# Reshaping a nanobody against an ABM domain protein

Our starting design was a nanobody, modelled with CDR2 lying against a hydrophobic patch and CDR1 and CDR3 reaching neighbouring helical residues. Its target was an ABM domain-containing protein from Alphaproteobacteria. All structures and binding effects here were computed, not measured.

Target sequence: MANNKPKLFLFAVIQVKPEYFSAAKAALDEIIQPTLQEPGCHVFSAFVSKDRSDTLHLFECFENEDALNAHYAQDYTTSVFKKYETWLSAPVEVTKMYASSQVSWEQFHA

Starting nanobody, numbered sequentially rather than by an antibody scheme: EVQLVESGGGVVQPGGSLRLSCAASGFTIRSRNLYWYRQAAGIERELIASILLYVIIEYVKSVKGRFTISRDNSENTMYLQMNSLRAEDTGLYYCATNLIAYVDDEDLAHWGQGTLVTVSS

Here is the predicted structure of the unmutated complex.
Amino acid sequence: MANNKPKLFLFAVIQVKPEYFSAAKAALDEIIQPTLQEPGCHVFSAFVSKDRSDTLHLFECFENEDALNAHYAQDYTTSVFKKYETWLSAPVEVTKMYASSQVSWEQFHA
Amino acid sequence: EVQLVESGGGVVQPGGSLRLSCAASGFTIRSRNLYWYRQAAGIERELIASILLYVIIEYVKSVKGRFTISRDNSENTMYLQMNSLRAEDTGLYYCATNLIAYVDDEDLAHWGQGTLVTVSS
Repeated sequence: MANNKPKLFLFAVIQVKPEYFSAAKAALDEIIQPTLQEPGCHVFSAFVSKDRSDTLHLFECFENEDALNAHYAQDYTTSVFKKYETWLSAPVEVTKMYASSQVSWEQFHA
Repeated sequence: EVQLVESGGGVVQPGGSLRLSCAASGFTIRSRNLYWYRQAAGIERELIASILLYVIIEYVKSVKGRFTISRDNSENTMYLQMNSLRAEDTGLYYCATNLIAYVDDEDLAHWGQGTLVTVSS
């Protein structure tokens, strides 16, 4: 039978040293398309903060924890985070979530 | 040979602080996922804190705000600063590591021997 477990959603907050913000955004932008091509990735969207020039936000959705771990294991993902070790002003803050309703899944397609 | 040696455990009163160290040899901690686990008598090990993918730090709810995981790449050592200790924090504390590809995979982790923390009034 098909697995009916809920999809795994994430918010990530990435605080960047101001002098590295453009580089950090560019590095993140480069992995958007490869990440979206991963079989277990449903959403991978990057945002800049409206009020802060040094903060990047991610909204993500993966099939499950295994799919998230597969994304974390990709060379392009680890390469970005290795650069971020010296570019960020704080550790990446990740919040893991499930949708509060089954209907809300389709609201993220556009 | 990969080796991890924990130290800094001891007996402390509730509300006290301890700093645990995890000294690594045979590999560079910068390129690894790093974990702290604890085990109370008679129960399974519990993941309590981690440094993942160079930059992601995670804590379980019961220690968040009280414990701080950190590393010093020049000393090849990971730390756990434990503040506001409670009786339920008593247990054997282990550090562990694995390659980036094996995030949270206990079967593929290298483990230390553990250091005992006792919180007693």

In CDR2, L53, Y54, V55 and I56 gathered around the target's F81, while I57 rested on the target's P91. The nanobody's R30 and R71 formed salt bridges with target E85, and framework N73 added a hydrogen bond. In CDR3, I100 met target T78 and V103 met target N69. This was our first incumbent, the best design so far, on which changes were made and against which they were judged.

## 1. V55L/I56L

V55L/I56L was expected to be a much weaker binder. The nanobody's V55 had nestled among target F81, Y84, E85, L88 and V92, its backbone hydrogen-bonded to V92, while I56 lay against target Y72, F81 and V92. The mutant could not be placed reliably. Both changes preserved hydrophobicity, so shape probably mattered.

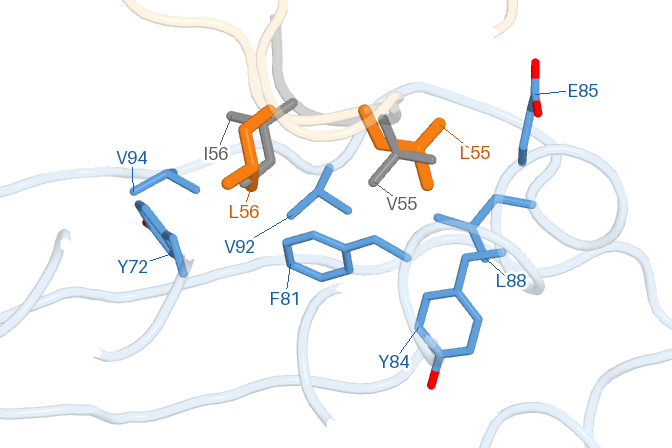
V55L/I56L near target Y72, F81 and V92, with old side chains gray, new ones orange and target residues blue. These views use one predicted model apiece and draw its polar contacts as dashes; the text counts only contacts that most of the models share.

## 2. E58R/V103L

With E58R/V103L, predicted binding fell sharply. E58 in CDR2 had grazed target V94 and K96, and V103 had leaned on target N69. No dependable arrangement emerged. Arginine beside a lysine could be repelled, and leucine could crowd its site, but we cannot separate the two.

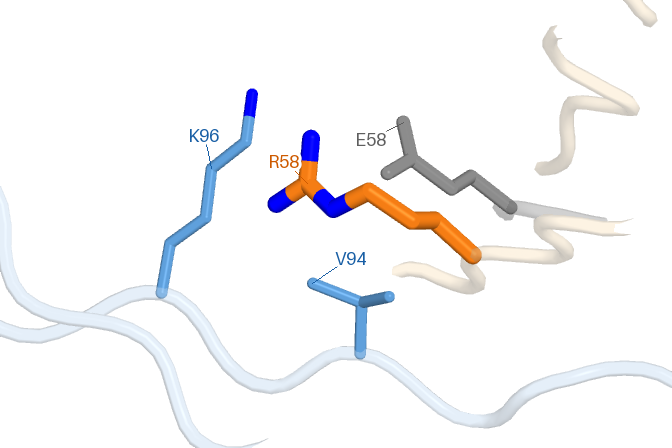
E58R beside target V94 and K96.

## 3. V55W/E58Q

V55W/E58Q was predicted to destabilize the complex greatly. Tryptophan brought a double ring to the pocket valine had occupied, and glutamine removed a negative charge near target K96. Overfilling is a plausible explanation, although the mutant's placement was uncertain.

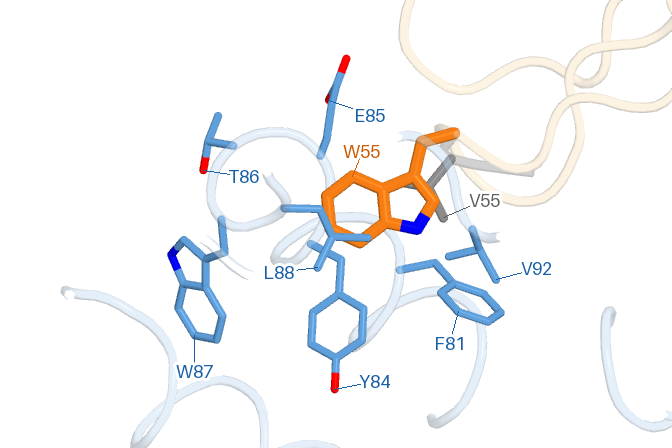
V55W laid onto the earlier design's pose, near target F81, Y84, L88 and V92.

## 4. V55A/E58D

V55A/E58D shortened both side chains, and predicted binding was again far lower. Alanine may have left the pocket by target F81 and L88 underfilled, while aspartate offered less reach toward target K96. There was no trustworthy structure to check either idea against.

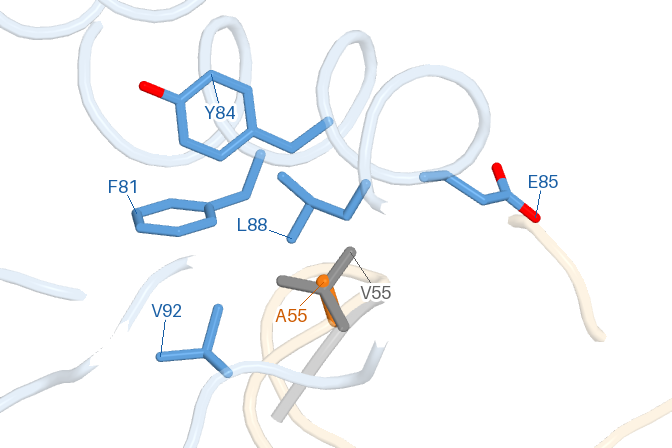
V55A among target F81, Y84, E85, L88 and V92.

## 5. I56P/E58R

For I56P/E58R, the expectation was a far weaker binder, with no clear position on the target. Proline restricts the backbone and lacks an amide hydrogen, so it may have distorted the stretch of CDR2 running alongside target V92. Arginine again brought positive charge toward target K96.

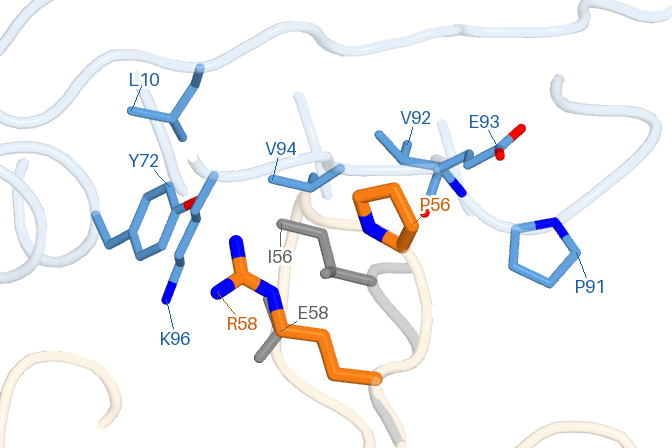
I56P/E58R laid onto the earlier design's pose, near target Y72, V92, V94 and K96.

## 6. V55I/V103S

V55I/V103S greatly reduced predicted binding and left the docking unresolved. Isoleucine added just one carbon in the pocket beside target F81, while serine offered target N69 less surface. The pocket may have been too snug even for that addition, though either change could be responsible.

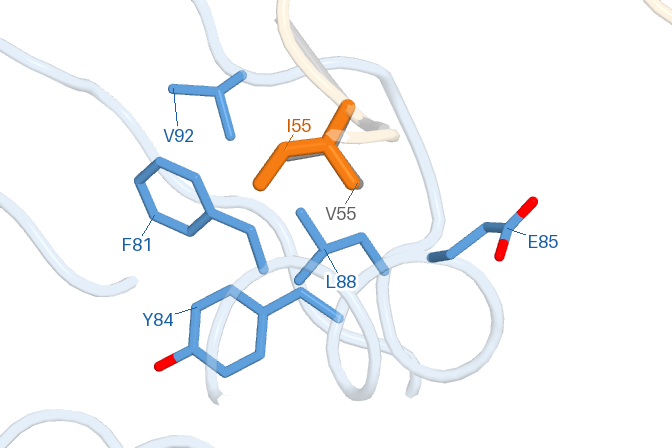
V55I among target F81, Y84, L88 and V92.

## 7. S31E/V103T

S31E/V103T was predicted to stabilize the complex. In CDR1, S31 had made no lasting contact, whereas the longer, negative glutamate formed a salt bridge with target K82. Threonine kept valine's branched shape but added a hydroxyl, and it hydrogen-bonded to target N69 and rested against target Y72.

The nanobody's R30 also settled against target K82, although its D104 came near the like-charged target D66. The new polar pairings presumably outweighed that repulsion. Both changes entered the incumbent.

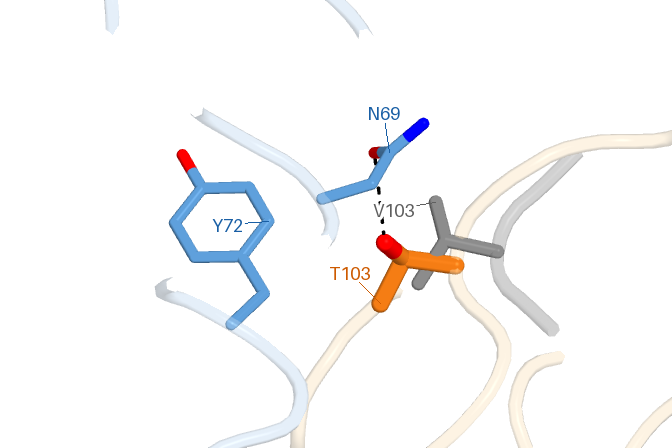
V103T beside target N69 and Y72.

## 8. I56Q/A101I

I56Q/A101I was expected to bind much more weakly, and no convincing complex formed in the model. Glutamine put a polar amide where isoleucine had met target Y72, F81 and V92, probably a poor exchange. In CDR3, A101 had only brushed target A73, and the effect of enlarging it remained unclear.

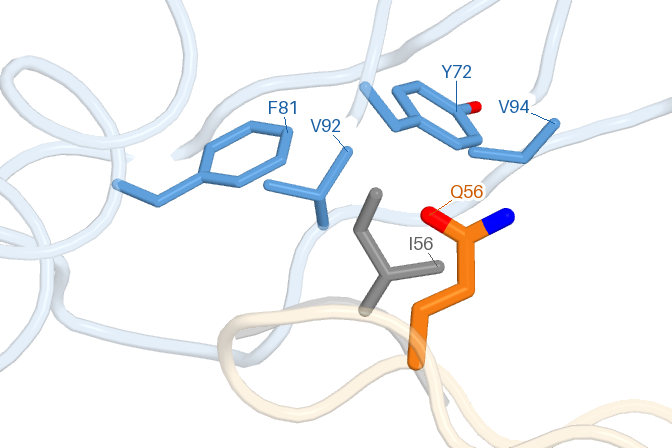
I56Q near target Y72, F81, V92 and V94.

## 9. T103V/L108I

Under T103V/L108I, predicted binding was reduced. The restored valine touched target N69 and Y72 but lost the hydrogen bond, and position 108 stayed off the interface. That suggests threonine's hydroxyl was useful, although the incumbent's salt bridge from E58 to target K96 also disappeared. We kept T103.

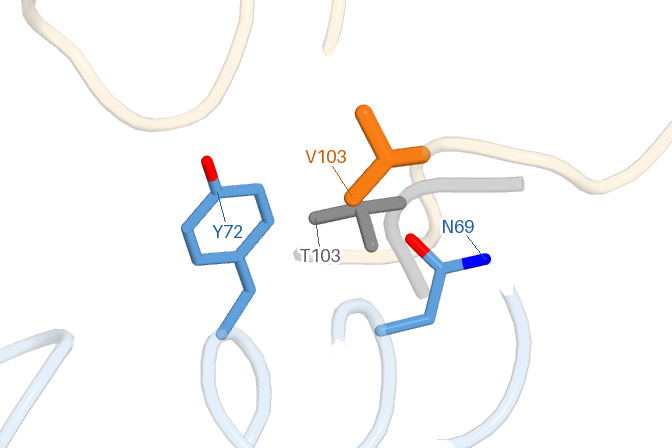
T103V beside target N69 and Y72.

## 10. I56F/E58Q

I56F/E58Q left predicted binding essentially unchanged. Phenylalanine kept isoleucine's partners and added target V94, while glutamine gave up the salt bridge to target K96. Elsewhere, the nanobody's V55 lost touch with target E85, and its T103 with target N69 and Y72. Extra hydrophobic contact may have balanced those losses. The incumbent stayed.

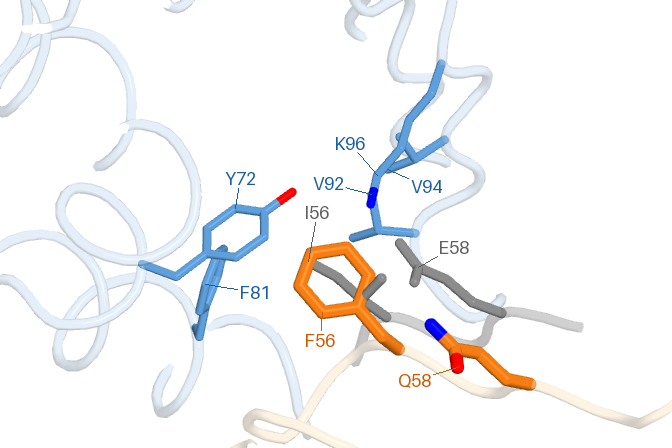
I56F/E58Q near target Y72, F81, V94 and K96.

## 11. Y54W/I56Y

The pair Y54W/I56Y was predicted to destabilize the complex severely. Y54 had lain against target F81 and K82, but the mutant found no reliable seat. Because phenylalanine had been accommodated at 56, an aromatic ring there seems an insufficient explanation. Tyrosine's hydroxyl or tryptophan's bulk are likelier causes.

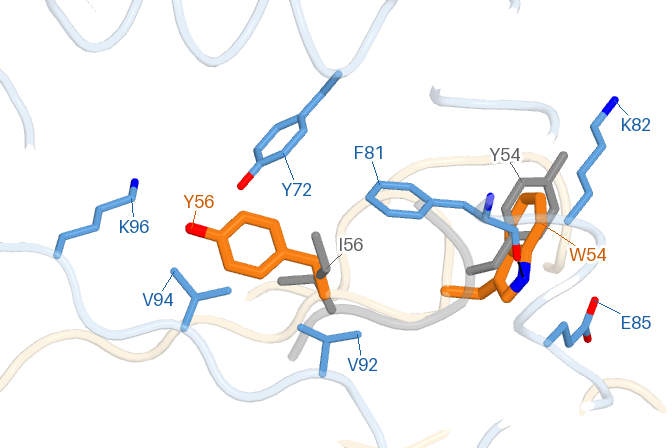
Y54W/I56Y near target Y72, F81, K82 and E85.

## 12. L53R/Y54A

L53R/Y54A gave a far weaker predicted binder, whose orientation was uncertain. L53 had sat against the rings of target Y72 and F81. Putting a charge there while deleting the neighbouring tyrosine ring probably stripped away much of the hydrophobic cover over target F81.

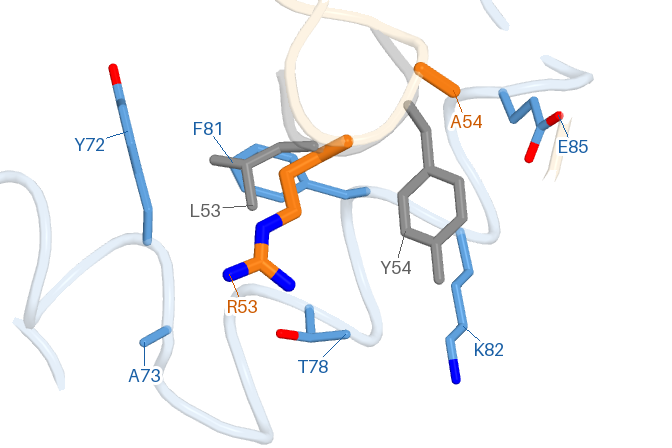
L53R/Y54A near target Y72, F81 and K82.

## 13. N98S/A101K

With N98S/A101K, predicted binding improved. Where alanine had barely reached target A73, lysine lay against it and formed a salt bridge with target D75. A long hydrocarbon stem with a positive tip seems well suited to that pair. Position 98 made no steady contact before or after, but could have influenced CDR3's shape. Although the nanobody's R30 lost its packing against target K82 and E85, both changes were carried forward.

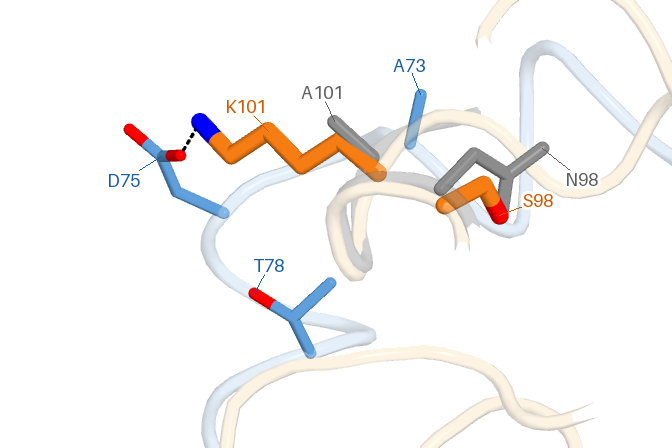
N98S/A101K with target A73, D75 and T78.

## 14. I56L/D104P

I56L/D104P was expected to be a weaker binder. Leucine retained target Y72 and V92 but lost F81, and proline dropped aspartate's glancing contact with target N69. The nanobody's R30 regained its packing on target E85, but K101 slipped off target A73, and T103 off target N69 and Y72. Proline may have bent CDR3 away. Neither change was kept.

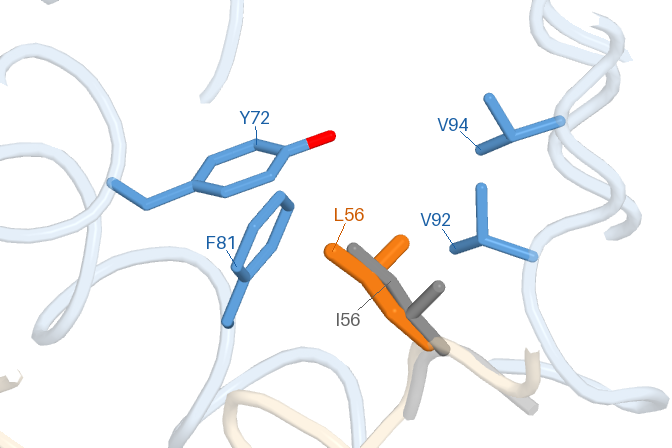
I56L near target Y72, F81, V92 and V94.

## 15. D107N/A109S

D107N/A109S was expected to be a stronger binder and became the incumbent. One change removed a negative charge from CDR3 and the other added a hydroxyl. Neither position consistently touched the target before or after, so the contacts do not explain the gain.

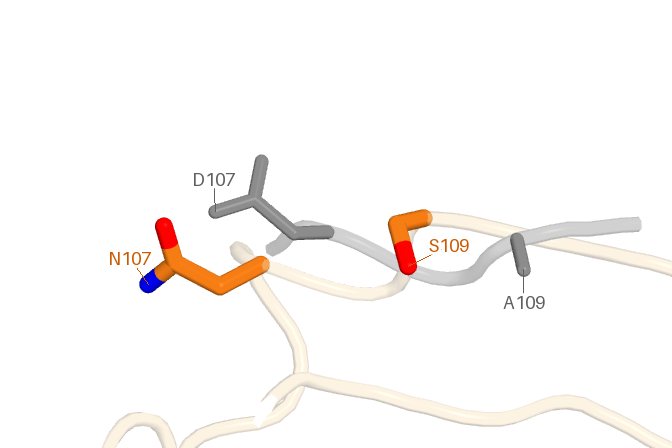
D107N/A109S, with no target residue close enough to be drawn.

## 16. R32A/I57A

After R32A/I57A, predicted binding was greatly reduced. Alanine at 57 still met target P91 and even gained a backbone hydrogen bond to target V92, while position 32 in CDR1 had no steady contact in either form. The losses lay elsewhere: the nanobody's E31 parted from target K82, and its K101 from target A73 and D75. With those salt bridges gone, we might infer that the loops had shifted.

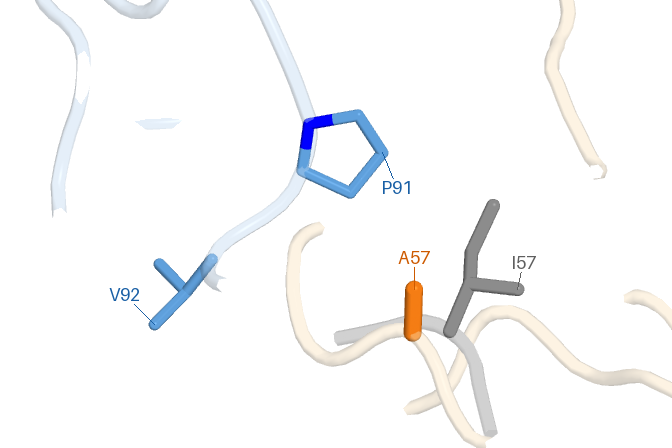
I57A beside target P91 and V92.

## 17. R32A/L99D

R32A/L99D made little difference to predicted binding, and the incumbent remained. Neither position engaged the target before or after, and the only contact lost was between nanobody Y54 and target E85. Since R32A was tolerated here, the previous mutant's decline more likely came from I57A or from that particular combination.

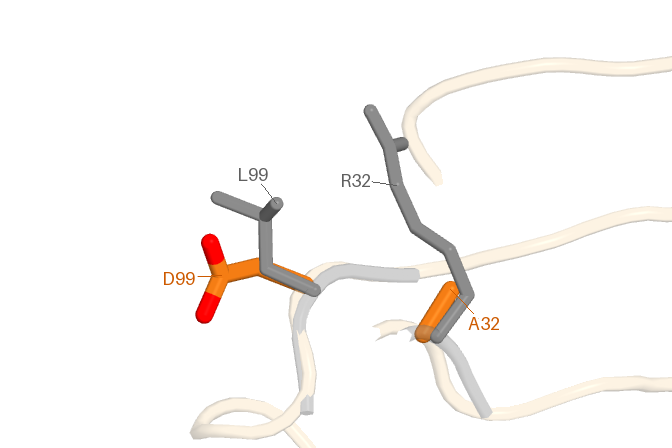
R32A/L99D, with no target residue near enough to be shown.

## The final design and what the target wants

The best design was mutant 15, carrying S31E/N98S/A101K/V103T/D107N/A109S. It was expected to be a much stronger binder than the start, with moderate confidence in its modelled interface.

Final sequence: EVQLVESGGGVVQPGGSLRLSCAASGFTIRERNLYWYRQAAGIERELIASILLYVIIEYVKSVKGRFTISRDNSENTMYLQMNSLRAEDTGLYYCATSLIKYTDDENLSHWGQGTLVTVSS

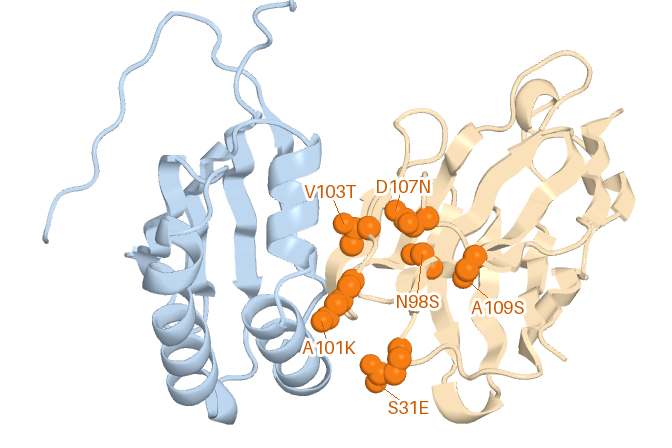
The whole final complex, with the target pale blue, the nanobody pale orange and side chains that differ from the start as orange spheres.

The predictions favored keeping the hydrophobic core of CDR2: L53 and Y54 over target F81, a compact V55 with its backbone paired to target V92, a nonpolar residue at 56, and I57 against target P91. Framework R71 and N73 continued to hold target E85.

Around that core, they favored complementary polar groups: an acid at 31 for target K82, a long basic side chain at 101 for target D75, and threonine at 103 for target N69. The nanobody's S98, N107 and S109 accompanied gains without making direct contacts.

Because changes came in pairs, these individual preferences remain inferences. With that caution, the predictions argued against resizing V55, putting polar residues or proline at 56, and trading the hydrophobic side chains at 53 and 54 for charge or empty space.